The target is an XRE family transcriptional regulator from Corynebacterium.

Target sequence: MMDTISAPRFRVRPGVLDHIMRTRRLQTEEQLAAALGTNVDRLGDMRAGAPVTARMALHIATLQGDGDFIAGYCEPIAA

Starting minibinder sequence: NDPNDPPATQLFIRAVLRLVVMYLRSQGFRISDEDVEVIRQIVADTVHEDMRAGGTDTNALVVRITERARAYLRRAAQ

Folding the sequences together gives this model.
Amino acid sequence: MMDTISAPRFRVRPGVLDHIMRTRRLQTEEQLAAALGTNVDRLGDMRAGAPVTARMALHIATLQGDGDFIAGYCEPIAA
Amino acid sequence: NDPNDPPATQLFIRAVLRLVVMYLRSQGFRISDEDVEVIRQIVADTVHEDMRAGGTDTNALVVRITERARAYLRRAAQ
Repeated sequence: MMDTISAPRFRVRPGVLDHIMRTRRLQTEEQLAAALGTNVDRLGDMRAGAPVTARMALHIATLQGDGDFIAGYCEPIAA
Repeated sequence: NDPNDPPATQLFIRAVLRLVVMYLRSQGFRISDEDVEVIRQIVADTVHEDMRAGGTDTNALVVRITERARAYLRRAAQ
């Protein structure tokens, strides 16, 4: 039985990371990882649909200057 | 939006609001425009509390906001 509430988790929608690369003119996975404050291995996990925290979801939205459209970048993972 | 907040703080509050509303809708809550305004105030108040306390854990902050917003919505549904 779950006695504590789990932190909200999200996944980055398909195509979003490639979209960020295009809009920010990033050429490599290393550049994208640096822009997101992460590493290439974690970035690969994200591309494969691994859960991200609220912090990463917010980072993506604010990096794009587009906090009102966070639902276009990330989706919640249903329990 | 509090016009006295720095622009970066205003942006952050808006992003958190949208994230929390999106998450709670995925949990099955019906959230009206009036509810969004209440939740906006919850977000702003909680962010300002966190800033005053020197908070450095965005994930913990979002959990706290989500629980406060969830509690409000459960009361409003009665």

All structures and effects described here are computational predictions, with no laboratory measurement behind them.

If V16->A is introduced into helix 1 of the binder, binding is predicted to improve. Valine rests against target L58, which alanine only grazes, but binder F12 now reaches L58 and binder L11 gains target G65. The smaller side chain may let the helix settle more snugly. This variant becomes the working design.

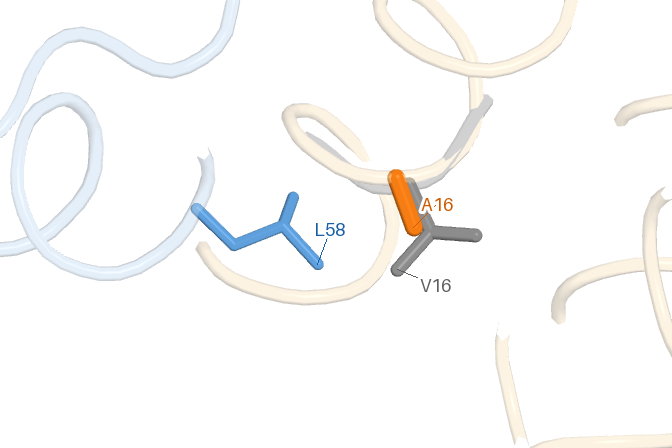
V16->A beside target L58, with the old side chain in gray, the new one in orange and the target's residues in blue. Dashes in these pictures mark polar contacts in a single prediction; the text counts only contacts that most of the models share.

As a result of R18->S and N59->Q, predicted affinity falls sharply. Serine gives up the salt bridge from helix 1 to target D68. On helix 3, glutamine loses the hydrogen bond to target T53, although it bonds to the backbone of A54 as well as R55. Either loss could matter, and neither mutation is kept.

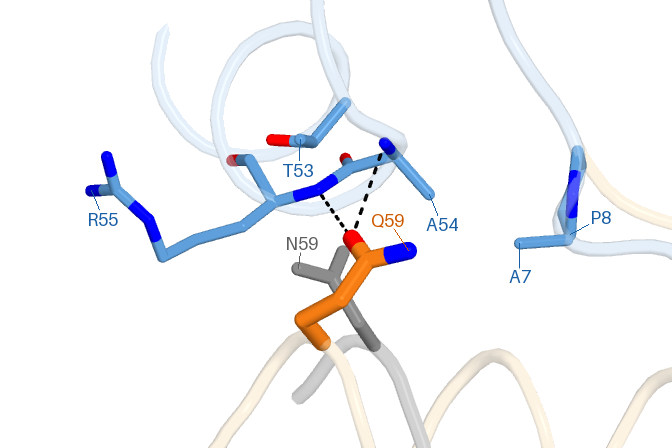
N59->Q with target A7, P8, T53, A54 and R55.

With A16->V and S26->N, computed affinity is diminished relative to the working design. Asparagine meets target P76 just as serine does. The restored valine leans on target L58 again, while binder F12 loses that residue and binder L11 loses target T62 and G65. This reversal of the first step points toward valine as the cause, and the pair is dropped.

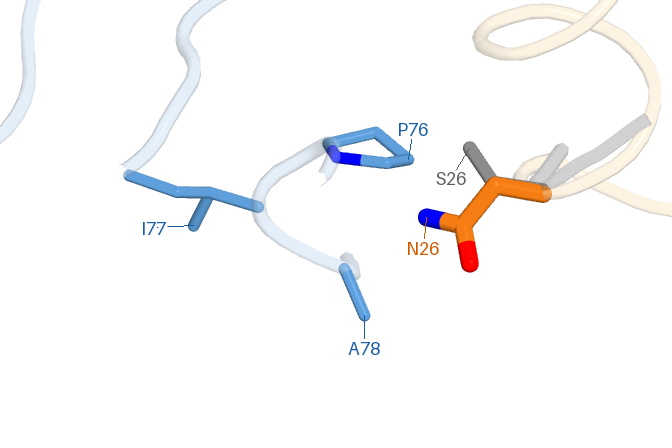
S26->N with target P76, I77 and A78.

If L11->H is introduced into helix 1, binding is expected to stay about the same. Leucine lies against target T62 and G65. Histidine keeps T62, trades G65 for A61 and G67, and hydrogen bonds to the target backbone at D66 and G67. This loop seems to accept polar contacts in place of nonpolar ones, but the working design retains leucine.

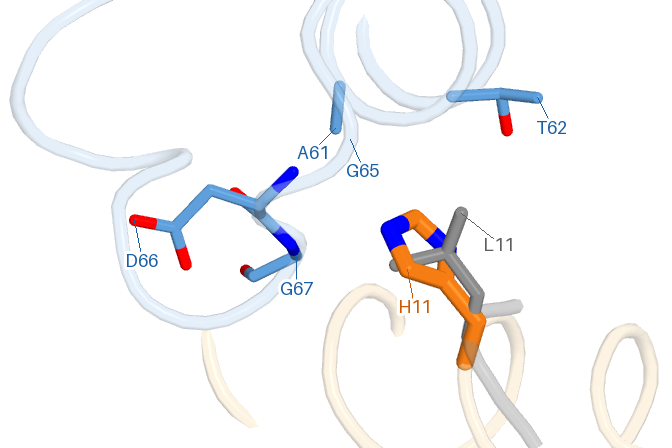
L11->H with target A61, T62, G65, D66 and G67.

As a result of L19->R and Y23->M, both in helix 1, modelled affinity drops steeply. Binder L19 occupies a hydrophobic pocket formed by target F10, A54, L58 and I70, while binder Y23 covers target P8 and F10. The variant cannot be placed reliably on the target and is discarded. Burying a long, charged arginine is a plausible cause, though this step does not isolate it.

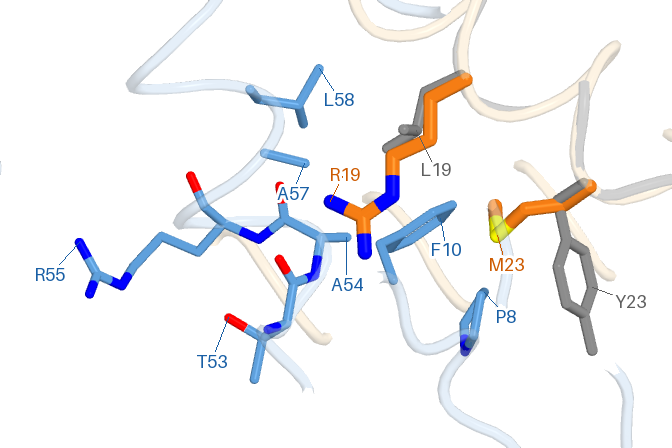
L19->R and Y23->M laid onto the earlier design's pose, near target P8, F10, A54 and L58.

With L19->F alone, predicted affinity is greatly diminished, and again no dependable binding arrangement emerges. Phenylalanine is hydrophobic like leucine, so the likely difficulty is fitting its larger, rigid ring into the same pocket. Leucine stays.

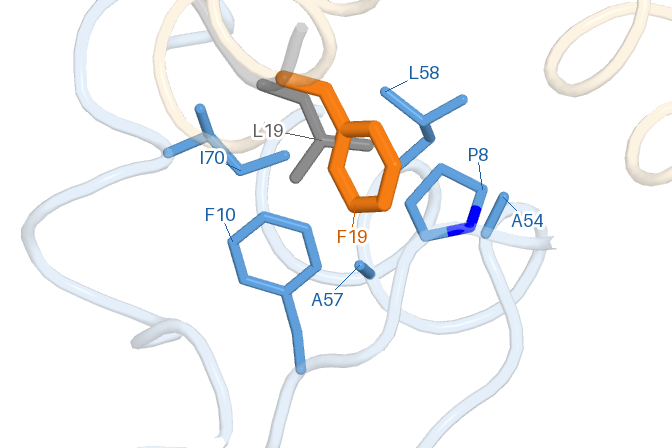
L19->F with target P8, F10, A54, A57, L58 and I70.

If A16->K is introduced, binding is predicted to weaken severely. Lysine presses against target L58, while binder F12 loses L58 and binder L11 loses target T62 and G65. As with valine, the added bulk may hold the helix away, and a charge beside a nonpolar residue could add to the cost. Alanine is retained.

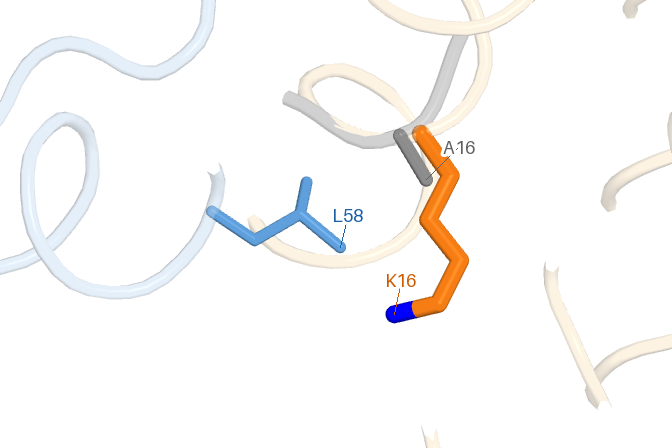
A16->K beside target L58.

As a result of L19->M, computed affinity decreases. Methionine reaches all of leucine's partners and adds target A57, but binder Y23 loses target F10 and binder N59 loses its hydrogen bond to target T53. The longer, flexible chain appears to fit at the expense of other contacts, and it is not adopted.

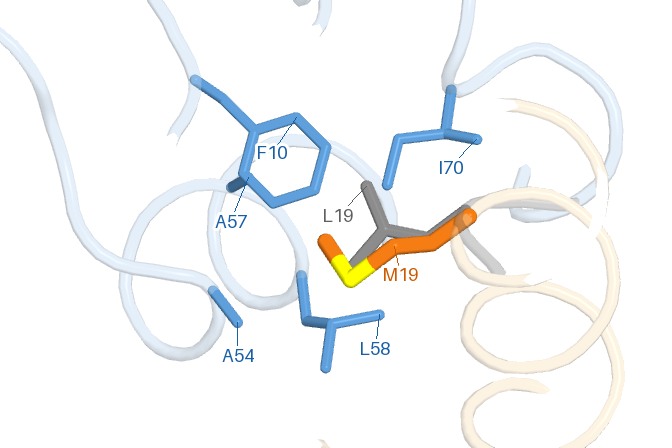
L19->M with target F10, A54, A57, L58 and I70.

The pair A16->M and V63->K leaves predicted affinity below that of the working design. Methionine puts bulk back against target L58. On helix 3, lysine gives up valine's contact with target A7 and only brushes I5. Binder T66 and R70 gain target I5, but binder N59 loses its hydrogen bond to target T53. Either mutation could be responsible, and both are set aside.

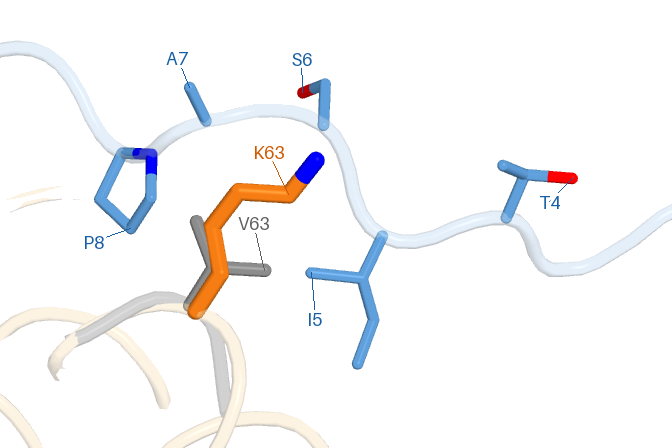
V63->K with target T4, I5, S6, A7 and P8.

If L19->E and Y23->F are introduced, binding is expected to weaken greatly. The modelled complex is too uncertain for new contacts to be read. Glutamate would bring a charge into leucine's nonpolar pocket, which seems more disruptive than removing the tyrosine hydroxyl near target P8 and F10. The working design is unchanged.

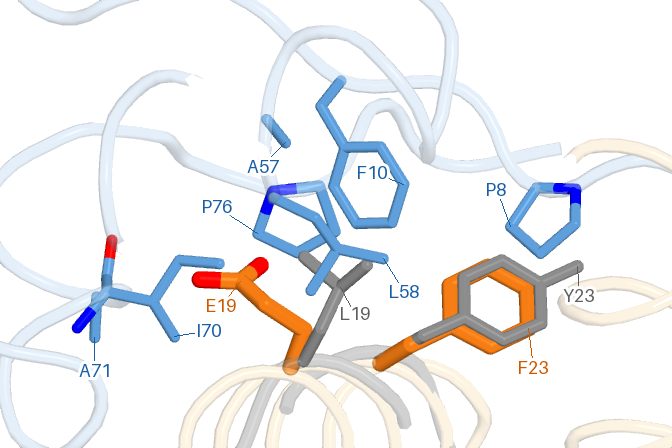
L19->E and Y23->F laid onto the earlier design's pose, near target P8, F10, L58, I70 and P76.

As a result of A15->S and T66->F, predicted affinity decreases sharply. In helix 1, alanine's close fit to target G67 gives way to glancing contacts. In helix 3, where threonine only skims target P8, phenylalanine engages I5, P8, F10 and A54, yet binder N59 loses its hold on target T53 and R55. The ring may displace that polar anchor, or serine may suit its site poorly. Neither is kept.

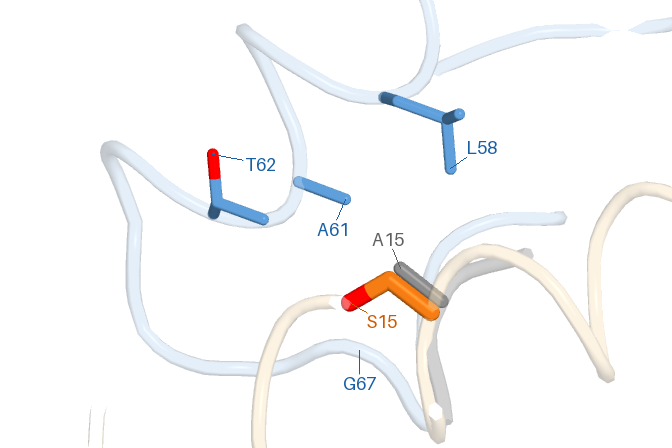
A15->S with target L58, A61, T62 and G67.

With N59->D and T66->V, both in helix 3, computed affinity improves over the working design. Aspartate preserves the hydrogen bonds to target T53 and the R55 backbone and adds one to the A54 backbone. A carboxylate generally suits the exposed amide groups at the start of a helix such as this one. Valine, like threonine, hardly reaches target P8. The credit cannot be divided, and both are carried forward.

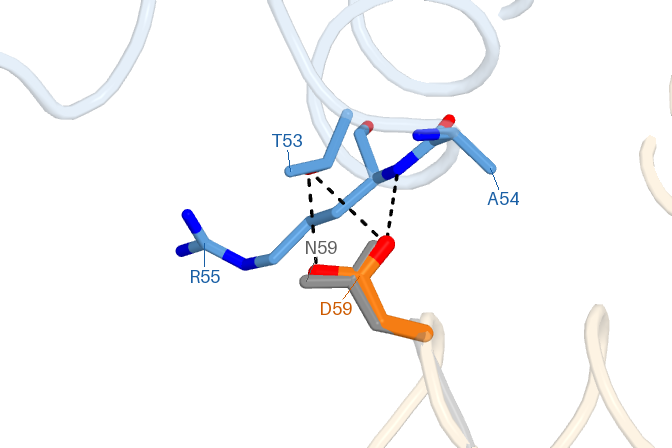
N59->D with target T53, A54 and R55.

If L11->S and V63->A are introduced, binding is predicted to weaken. Leucine spans target T62, G65 and D66, whereas serine only grazes T62, and alanine lets go of target A7. The salt bridge from binder R14 to target D68 also disappears. Shortening these side chains probably removes useful packing, so both are left as they were.

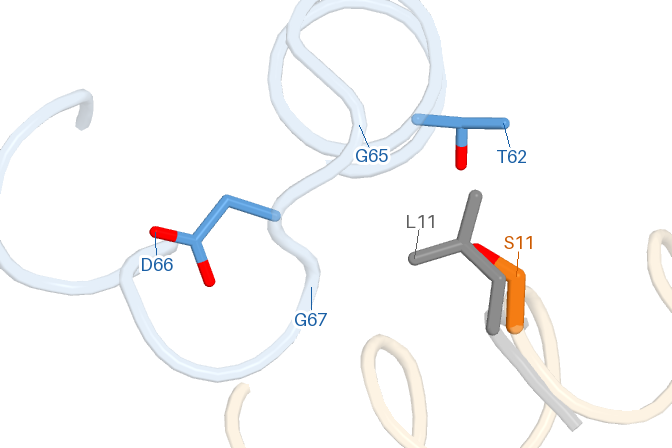
L11->S with target T62, G65, D66 and G67.

As a result of Y23->M alone, modelled affinity decreases. Methionine touches the same target residues, P8 and F10, so the list of partners does not explain the decline. A flat aromatic ring may complement proline and phenylalanine better than a flexible chain does. Tyrosine stays in the working design.

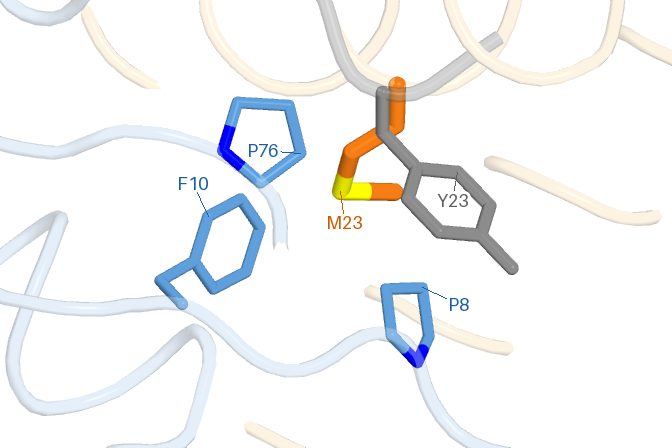
Y23->M with target P8, F10 and P76.

With D59->N and R70->I, predicted affinity is about the same as in the working design. Asparagine here makes the same hydrogen bonds as aspartate, which cautions against treating the charge as essential. Farther along helix 3, isoleucine rests on target I5, where arginine only brushed T4. The mutations could be neutral or could offset each other, and neither is adopted.

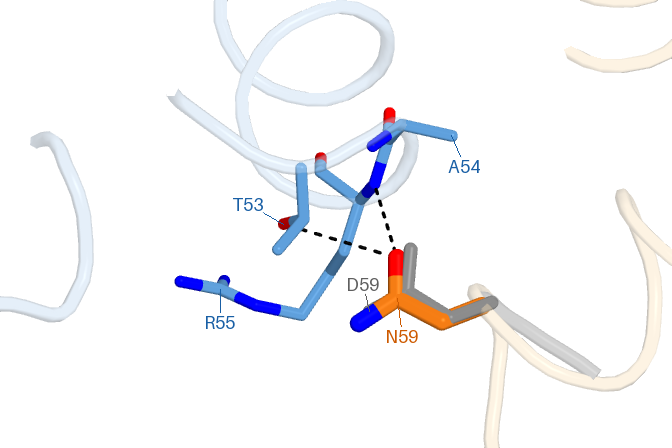
D59->N with target T53, A54 and R55.

If E37->A is introduced into helix 2, binding is expected to change little. Neither side chain makes lasting contact with the target. The salt bridge between binder R14 and target D68 is lost without evident cost, suggesting that it is dispensable. The working design keeps glutamate.

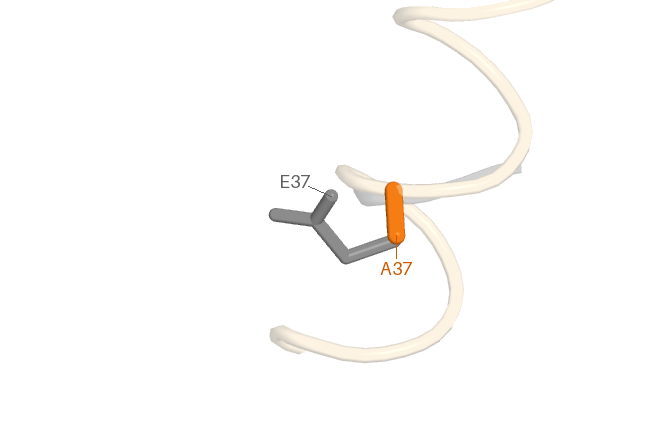
E37->A, with no target residue near enough to be drawn.

As a result of A15->V and R18->L, computed affinity decreases. Valine keeps target G67 and adds L58 and I70, but binder L11 loses target G65. Leucine at binder position 18 still touches target D68 but cannot pair with its charge. Crowding, the missing salt bridge or both may be at work, and the pair is rejected.

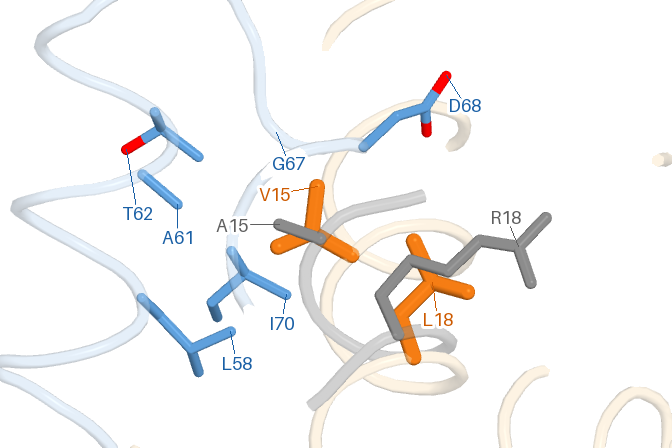
A15->V and R18->L with target L58, A61, T62, G67, D68 and I70.

With Y23->W and E67->S, predicted affinity improves over the working design. Tryptophan retains target P8 and F10 and extends to P76, while binder L19 gains target A57. On helix 3, serine lightly touches target I5, where glutamate had no stable partner. The broader aromatic surface is a plausible explanation, although it is not tested alone. Both mutations are kept.

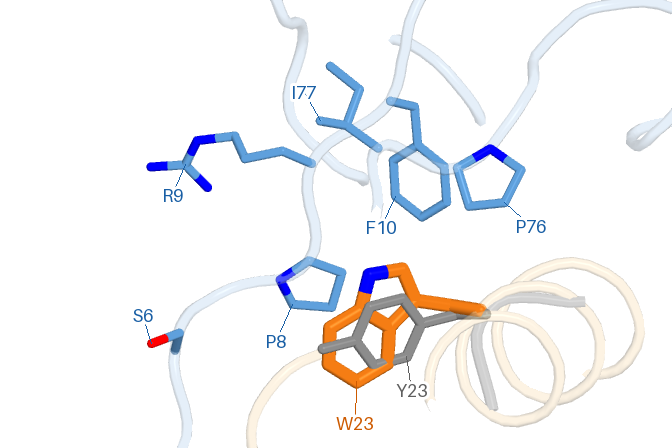
Y23->W with target S6, P8, R9, F10, P76 and I77.

The best design thus combines V16->A, Y23->W, N59->D, T66->V and E67->S. It is predicted to bind far better than the starting design, and its interface is modelled with confidence.

Final sequence: NDPNDPPATQLFIRAALRLVVMWLRSQGFRISDEDVEVIRQIVADTVHEDMRAGGTDTDALVVRIVSRARAYLRRAAQ

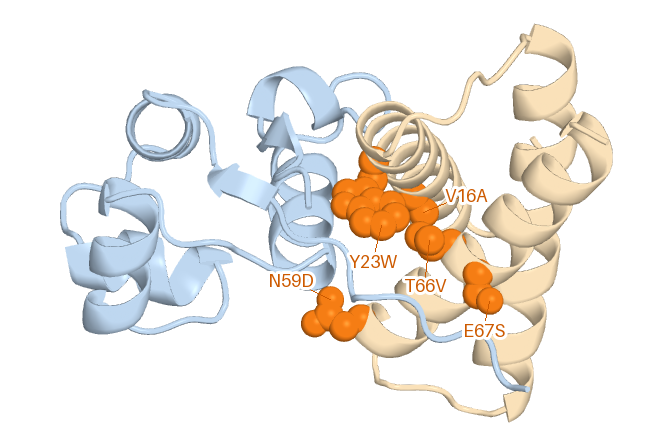
The whole final complex, with the target in pale blue, the binder in pale orange and side chains that differ from the start as orange spheres.

Against this target, the predictions favor a closely fitted hydrophobic center on binder helix 1. Position 19 prefers leucine in the pocket of target F10, A54, A57, L58 and I70; methionine fares worse, and variants with phenylalanine or a charge there fare far worse. Binder position 23 favors an aromatic ring over target P8 and F10, with tryptophan in the best design. Binder position 16 does best as alanine, which appears to let binder L11 and F12 approach the target.

Around this center the evidence comes mostly from paired mutations and is less certain. The favored binders keep a small A15 against target G67, R18 paired with target D68, and aspartate or asparagine at position 59 to bond with target T53 and the adjoining backbone. They also keep leucine or histidine at binder position 11 and valine at 63. The predictions argue against trimming these supporting side chains, and against adding bulk that gains contacts in one place while breaking them in another.